# Reading a minibinder interface on a bacterial TetR-type protein

The target is an HTH tetR-type domain-containing protein from Bacteria. Proteins of this family are typically transcription regulators that grip DNA through a helix-turn-helix.

Target sequence: MKRQAKIEIQNALVDLMAEYPFQEISTKMICAYCNINRSTFYDYYKDKFDLLDTINSKHKEKFQFLLSALHHNFENIKQDKLKLYKFFIIIAKYIKHNEQFFKDILVTYPMKTLFIDYINLARDYYQQIMNDYSTTVTNKQLYVTYIIGGQAGVFINWLSNGCNESPEEVADILLANTIKLQN

The binder is a 64-residue minibinder built from four helices.

Starting design: MSRREAALRRLTSLIEAAADDGDGGDDEDFFDIIEVLMDDDDLFEAFRSDDEARRRFRRFIRRS

In silico complex, binder last:
Amino acid sequence: MKRQAKIEIQNALVDLMAEYPFQEISTKMICAYCNINRSTFYDYYKDKFDLLDTINSKHKEKFQFLLSALHHNFENIKQDKLKLYKFFIIIAKYIKHNEQFFKDILVTYPMKTLFIDYINLARDYYQQIMNDYSTTVTNKQLYVTYIIGGQAGVFINWLSNGCNESPEEVADILLANTIKLQN
Amino acid sequence: MSRREAALRRLTSLIEAAADDGDGGDDEDFFDIIEVLMDDDDLFEAFRSDDEARRRFRRFIRRS
């Protein structure tokens, strides 16, 4: 009951963000959408900003966990293309499973601050990987920037077309363009 | 049994099952555990907030 209300409130915000810019969404609109009174909303969330931050922080923490796991196991993953492929499949599956939220914040009414947060998260971990492991890349910072730009472009386009390609197809492209770490 | 305790038992069982395949966890088991954590919000929340669960997982990934 308490858990179901939290989920319904979060889903209401995600659904409304497909139709309205976040600044136009009120607590009243959220409550009306999921058929709750305001007291129920305030039992869980301080305001709409707290609600959005709660949803977004959950996703950021999962990406941070995944990137950290890659970092700590990179030597094993680097030596086996199938392992790196599976890493990209997990990312793609997660994005597709949550596609409405990511489309809302990256495509429909893009939220620059949230996008930059995800870019910086990826940059921090990819840079740590490049610093901790031997590579033949002569300009590690530019290479990391190139990789992240390509990945972001692929994911944003994928979200824009309704995630038409399979997670496996997306992972194939990411793998092909990441393998150059040995060069 | 609370939802948190049930989630932690599931995670412990997954890690122990992965560790039972000989000289350490299979790399496929590593990705299976990660995917389960990505897909299950209750399990992930329990994992994030429990120092022992995190230590257990770190020991497992060091073996891979």
């Amino acid at each position: 009951m308490k858990r179901q209300a939290k989920i319904e409130i979060q889903n209401a915000l995600v659904d409304l963000m497909a139709e309205y810019p976040f600044q136009e969404i009120s607590t009243k609109m959220i409550c009306a959408y999921c058929n709750i009174n305001r007291s129920t909303f305030y039992d869980y969330y301080k305001d709409k900003f707290d609600l959005l931050d709660t949803i977004n922080s959950k996703h950021k923490e999962k990406f941070q966990f995944l990137l950290s796991a890659l970092h700590h196991n990179f030597e094993n993953i680097k030596q086996d293309k199938l392992k790196l492929y599976k890493f990209f499949i997990i990312i793609a599956k997660y994005i597709k499973h949550n596609e409405q939220f990511f489309k809302d914040i990256l495509v429909t009414y893009p939220m620059k601050t949230l996008f930059i947060d995800y870019i910086n998260l990826a940059r921090d971990y990819y840079q740590q990987i490049m610093n901790d492991y031997s590579t033949t890349v002569t300009n590690k910072q530019l290479y990391v920037t190139y990789i992240i730009g390509g990945q972001a472009g692929v994911f944003i386009n994928w979200l824009s077309n309704g995630c038409n390609e399979s997670p496996e197809e997306v992972a194939d492209i990411l793998l092909a363009n990441t393998i150059k770490l040995q060069n | 049994m609370s939802r948190r305790e049930a989630a932690l038992r599931r995670l412990t069982s997954l890690i122990e099952a992965a560790a039972d395949d000989g000289d350490g966890g299979d790399d496929e088991d590593f990705f299976d555990i990660i995917e389960v954590l990505m897909d299950d919000d209750d399990l992930f929340e329990a994992f994030r907030s429990d120092d022992e669960a995190r230590r257990r997982f770190r020991r497992f990934i060091r073996r891979s």

Every structure here is a computer model, and every verdict on binding is read from those modelled interfaces, not from an experiment. Whether any of these designs binds in reality is unknown.

In the starting model, helix 2 of the binder supplies much of the contact. Its F31, I34, L37 and M38 lie against a greasy strip of the target that includes F65, L66, F87 and I90, while F30 rests on target N73. Binder F44, F47 and F57, from helices 3 and 4, also converge on target F65. Charge frames this core. Binder D27 pairs with target K83, E35 with K93, D41 with K58 and K62, D42 with the target's R3, and R48 with E61. One awkward spot is binder R3, which sits close to target R3, like charge facing like.

## D39→H

D39 sits on helix 2 of the binder and makes only marginal contact with target K62. Replacing it with histidine is predicted to be tolerated: the variant ranks level with the starting design, which remains the current lead. H39 now rests against target Y94 and H97, but the hydrogen bond from the backbone of binder S64 to target N76 disappears. The gain and the loss may roughly cancel.

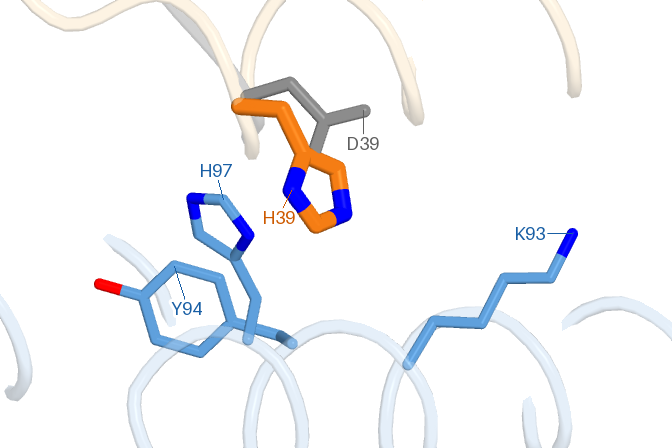
Close-up of D39→H with target K93, Y94 and H97; the old side chain is gray, the new one orange and the target's residues blue. Dashes in these pictures mark polar contacts in a single prediction; a bond that most other predictions lack is treated as absent in the text.

## R3→T/D41→N

This step changes two binder residues. R3, on helix 1, lies against target R3 despite the matching charge; D41, on helix 3, forms salt bridges with target K58 and K62. The pair ranks worse, and the current lead stays. T3 has no lasting contact with the target, and N41 keeps only a hydrogen bond to K62. Asparagine carries no charge, so the loss of both salt bridges is a plausible cause, though the two replacements are not separated here.

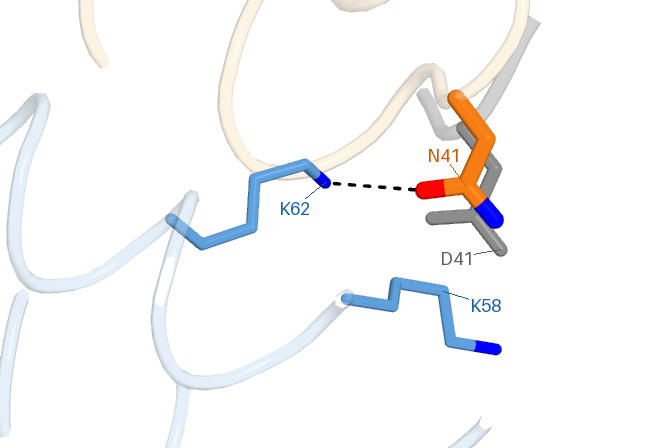
Close-up of D41→N with target K58 and K62.

## F30→M

F30, on helix 2 of the binder, rests on target N73. With methionine in its place, the design is predicted to bind more tightly and becomes the current lead. M30 touches A69 and I77 as well as N73, and nearby F31 and M38 pick up contacts with target L66 and I90. Two polar links are lost: D27 to K83, and the S64 backbone to N76. Methionine is flexible and nonpolar, which probably helps it reach the small and greasy residues around N73.

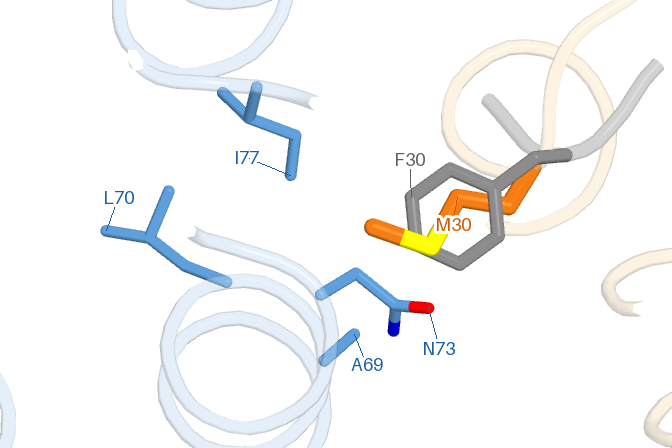
Close-up of F30→M with target A69, L70, N73 and I77.

## L37→Y

L37 sits on binder helix 2 and presses against target F65. Its replacement with tyrosine is predicted to be damaging, so the M30 design remains the current lead. Y37 still touches F65 and adds K62, but binder I34 and F44 both lose their hold on F65. E35 also trades its salt bridge with K93 for one with K86, and D27 regains K83. The larger, more polar side chain probably crowds a spot that leucine fills neatly.

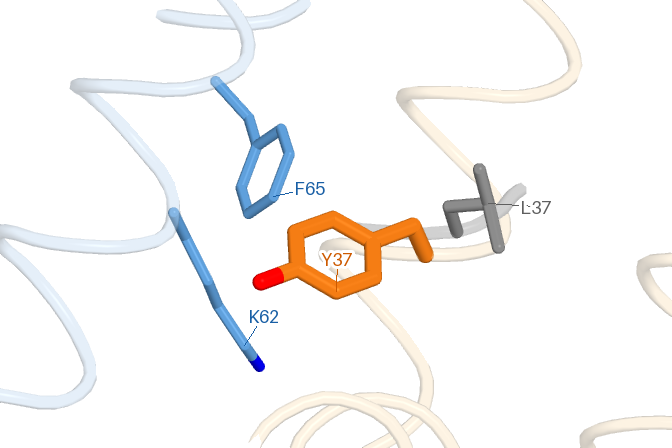
Close-up of L37→Y with target K62 and F65.

## R58→Y

R58, on helix 4 of the binder, has no steady contact with the target. The tyrosine variant ranks better than the current lead and replaces it. Y58 lies against target S68 and H72 and hydrogen-bonds to S68. Elsewhere, D27 recovers its salt bridge with K83, although it also sits near the like-charged D80, and I34 reaches F87. M30 gives up A69, and F31 gives up L66 and I77. An aromatic ring with a polar hydroxyl plausibly suits this mixed patch.

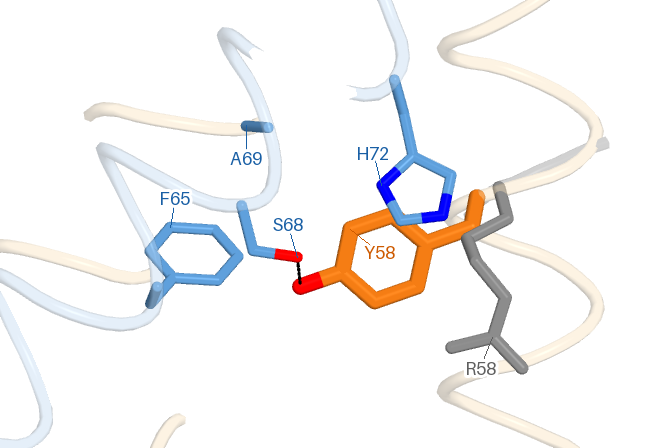
Close-up of R58→Y with target F65, S68, A69 and H72, the old binder laid onto the new pose.

## F44→K/F57→W

Both of these binder residues touch target F65: F44 from helix 3, where it also meets E61 and K62, and F57 from helix 4. Replacing them together is predicted to be severely damaging, and the Y58 design stays as the current lead. The variant's placement is too uncertain for its new contacts to be read. A charged lysine is a poor substitute for an aromatic ring beside F65, which may explain part of the drop, but the share due to W57 cannot be told.

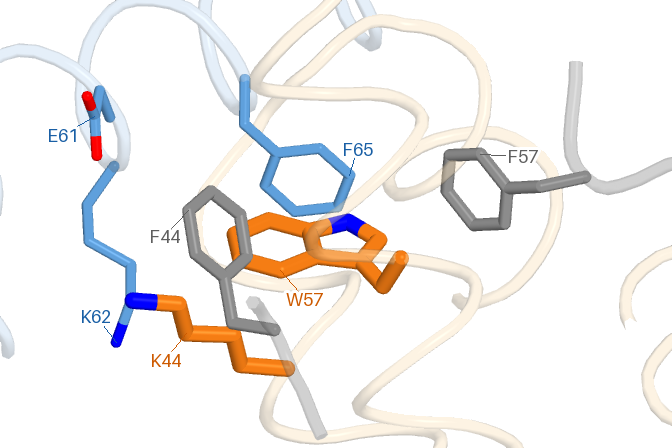
Close-up of F44→K/F57→W with target E61, K62 and F65, the variant laid onto the earlier design's pose.

## I61→W

I61, on binder helix 4, lies against target H72 and N73, and its backbone hydrogen-bonds to N73. The tryptophan variant ranks worse than the current lead, which is kept. W61 touches A69 and N73 but loses H72 and the backbone hydrogen bond. Its neighbors suffer too: M30 leaves N73, I34 leaves F87, and Y58 no longer rests on S68. Tryptophan is probably too bulky for this spot.

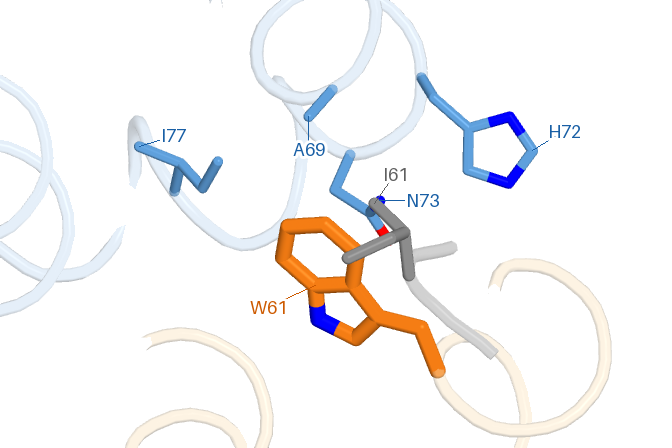
Close-up of I61→W with target A69, H72, N73 and I77.

## D27→T/M38→V

Two helix 2 residues of the binder change. D27 forms salt bridges with target K83 and K86 but lies near D80. M38 covers K62, F65, L66 and Y94, and its backbone hydrogen-bonds to K62. The double replacement is predicted to be tolerated, with no real shift in rank, and the current lead stands. T27 still rests on K83 without the salt bridges. V38 keeps the backbone bond and most of its nonpolar contact, which may be why so little changes.

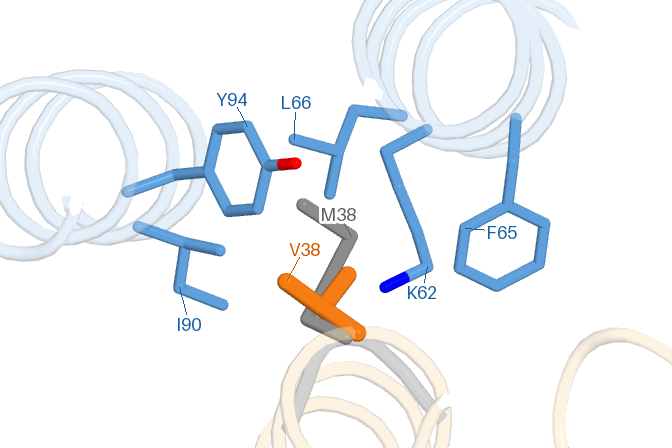
Close-up of M38→V with target K62, F65, L66, I90 and Y94.

## D27→N/I61→P

Here D27, with its salt bridges to target K83 and K86, changes together with I61, which holds H72 and N73. The pair is predicted to bind far more weakly, and the current lead is unchanged. N27 only rests on K83. P61 keeps N73 but loses H72 and the backbone hydrogen bond, while Y58 loses its hydrogen bond to S68. Proline fits poorly within a helix, a likely contributor, although the two replacements are not tested apart.

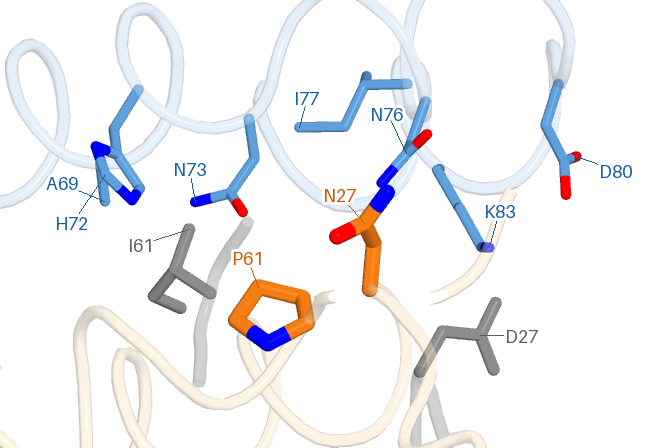
Close-up of D27→N/I61→P with target A69, H72, N73, N76, I77, D80 and K83.

## L37→K

L37 of the binder is again the residue in question, still set against target F65. Lysine here ranks far worse than the current lead, which stays in place. The model does not settle on a trustworthy arrangement, so no new contacts can be described. Putting a positive charge where a nonpolar side chain met an aromatic ring is the probable problem.

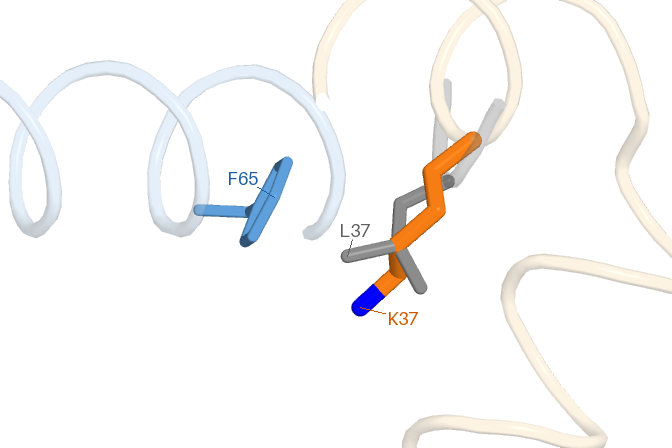
Close-up of L37→K with target F65.

## Y58→H

Y58 of the binder rests on target S68 and H72 and hydrogen-bonds to S68. Its replacement with histidine is predicted to bind more weakly, and the current lead keeps tyrosine. H58 makes no steady contact with the target. D27 loses K83 and I34 loses F87, while M30 gains A69 and I77 and D29 pairs with K86. The smaller histidine ring, lacking tyrosine's hydroxyl, seems unable to hold this patch.

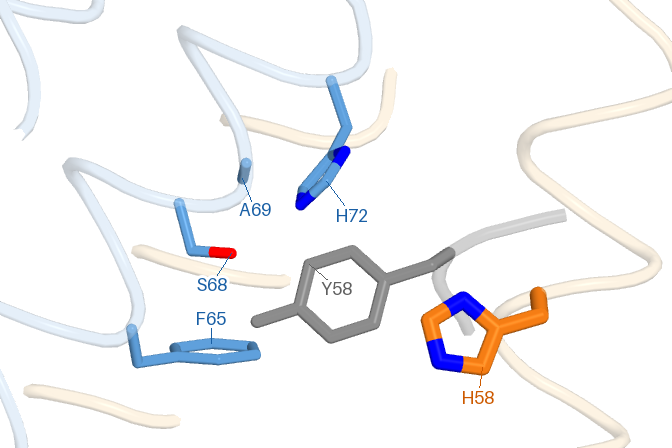
Close-up of Y58→H with target F65, S68, A69 and H72.

## R9→L/R48→I

R9, on binder helix 1, has no steady contact with the target. R48, on helix 3, lies against target E61 and forms a salt bridge with it. The double replacement ranks about even with the current lead, which remains. Neither L9 nor I48 has a steady contact, and D27 loses its salt bridge with K83. The contacts alone would suggest a loss, so they do not explain this result; the E61 pairing may simply contribute little.

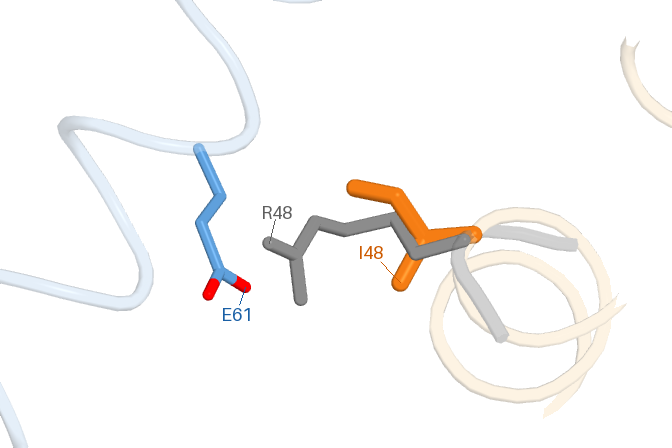
Close-up of R48→I with target E61.

## I61→V

I61 of the binder touches target H72 and N73 and has its backbone hydrogen bond to N73. Valine in its place is predicted to be tolerated, leaving the current lead as it was. V61 retains all of those contacts and adds A69. Valine is only slightly smaller and equally nonpolar, so it probably fills the same space.

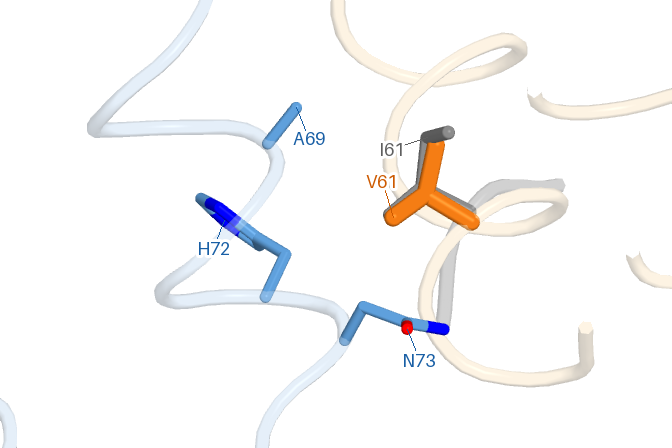
Close-up of I61→V with target A69, H72 and N73.

## L37→Y/F44→L

Both binder residues meet target F65: L37 directly, and F44 along with E61 and K62. Replacing the two is predicted to be badly damaging, and the current lead holds. Y37 touches K62 and F65, whereas L44 contacts K58, E61 and K62 but no longer F65. I34 also loses F87 and I90. L37→Y was already unfavorable in an earlier lead; losing the aromatic ring at 44 may deepen the drop, but F44→L is not isolated.

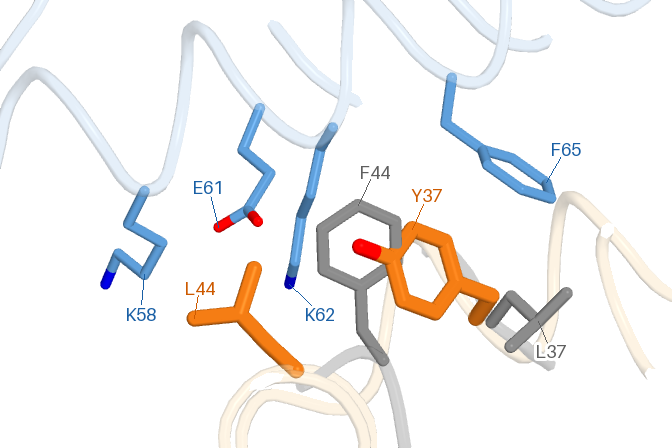
Close-up of L37→Y/F44→L with target K58, E61, K62 and F65.

## R3→H/D39→E

Binder R3 sits near the like-charged R3 of the target, and binder D39 only grazes K62. With histidine and glutamate in their places, the design ranks about the same, so the current lead carries on. H3 has no steady contact, and E39 grazes K62 just as D39 did. Little contact was at stake in either position, which fits the small effect.

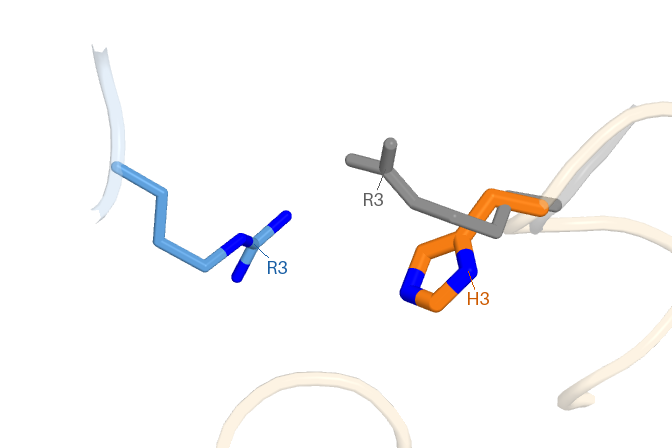
Close-up of R3→H with target R3.

## M38→V

M38 of the binder, tested alone this time, covers target K62, F65, L66 and Y94 and hydrogen-bonds to K62 through its backbone. Valine is predicted to be tolerated, and the current lead keeps methionine. V38 preserves every one of these contacts. Both side chains are nonpolar, and either appears adequate here.

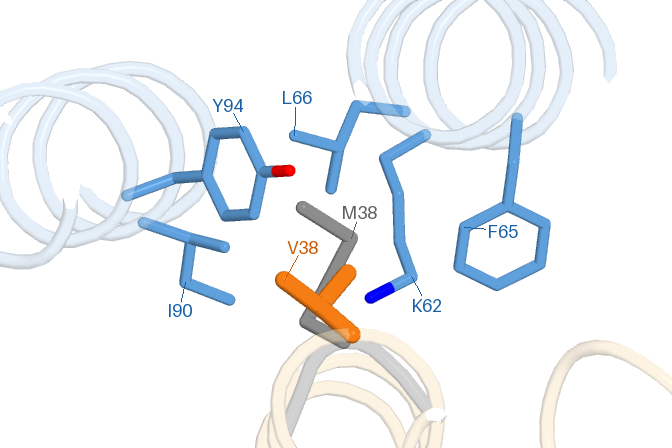
Close-up of M38→V with target K62, F65, L66, I90 and Y94.

## D27→T/F31→M

D27 of the binder pairs with target K83 and K86 while lying near D80; F31 covers K83, K86, F87 and I90. The double replacement ranks better and becomes the new lead. T27 gives up the salt bridges but rests on K83 and hydrogen-bonds to it. M31 touches the same four residues as F31 did. These contacts do not clearly explain the gain. D27→T made little difference alongside the tolerated M38→V, which hints that M31 matters more, but neither replacement is tested alone.

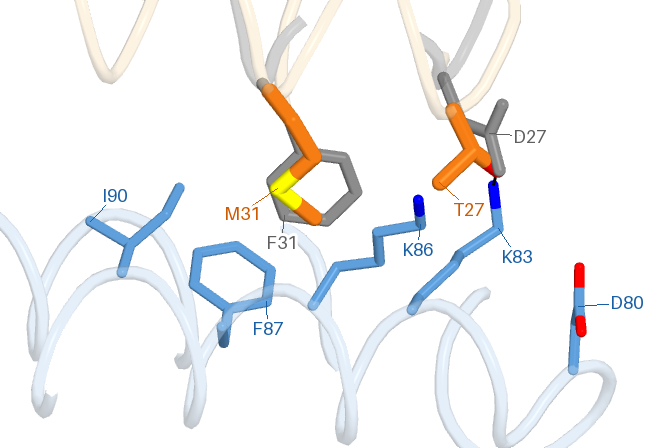
Close-up of D27→T/F31→M with target D80, K83, K86, F87 and I90.

## The final design

The overall best is this last lead, which carries D27→T, F30→M, F31→M and R58→Y. It ranks far better than the starting design, and its interface is modelled with confidence.

Final design: MSRREAALRRLTSLIEAAADDGDGGDTEDMMDIIEVLMDDDDLFEAFRSDDEARRRFYRFIRRS

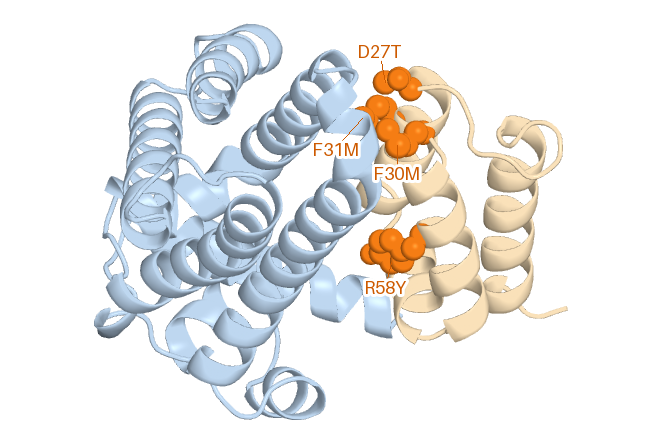
The whole final complex, target pale blue and binder pale orange, with the side chains that differ from the start as orange spheres.

## What this target wants from a binder

The predictions favor a nonpolar helix 2 laid along the target's F65, L66, F87 and I90. Position 37 is the most demanding: leucine suits F65, tyrosine is worse, and lysine is far worse. Position 38 is more forgiving, accepting methionine or valine. Methionine is favored at 30, near N73, and probably at 31, over K83, K86, F87 and I90, though that second gain came jointly with T27.

Around target F65, the predictions favor keeping aromatic F44 and F57. Both double replacements involving F44 fare far worse, but its own share, like that of F57, is unresolved.

On helix 4, tyrosine at 58 suits S68 and H72 better than arginine or histidine. Position 61 wants a modest, branched nonpolar residue: isoleucine and valine rank alike, tryptophan is worse, and proline is best avoided, although it was tested only alongside D27→N.

Charge needs more caution. Keeping D41 opposite K58 and K62 looks sensible, since its loss coincides with a worse rank, again in a pair. The salt bridges of D27 and R48 appear dispensable in the combinations tried. Positions 3 and 39 offer little leverage. Above all, avoid placing a positive charge against F65 or excess bulk beside N73.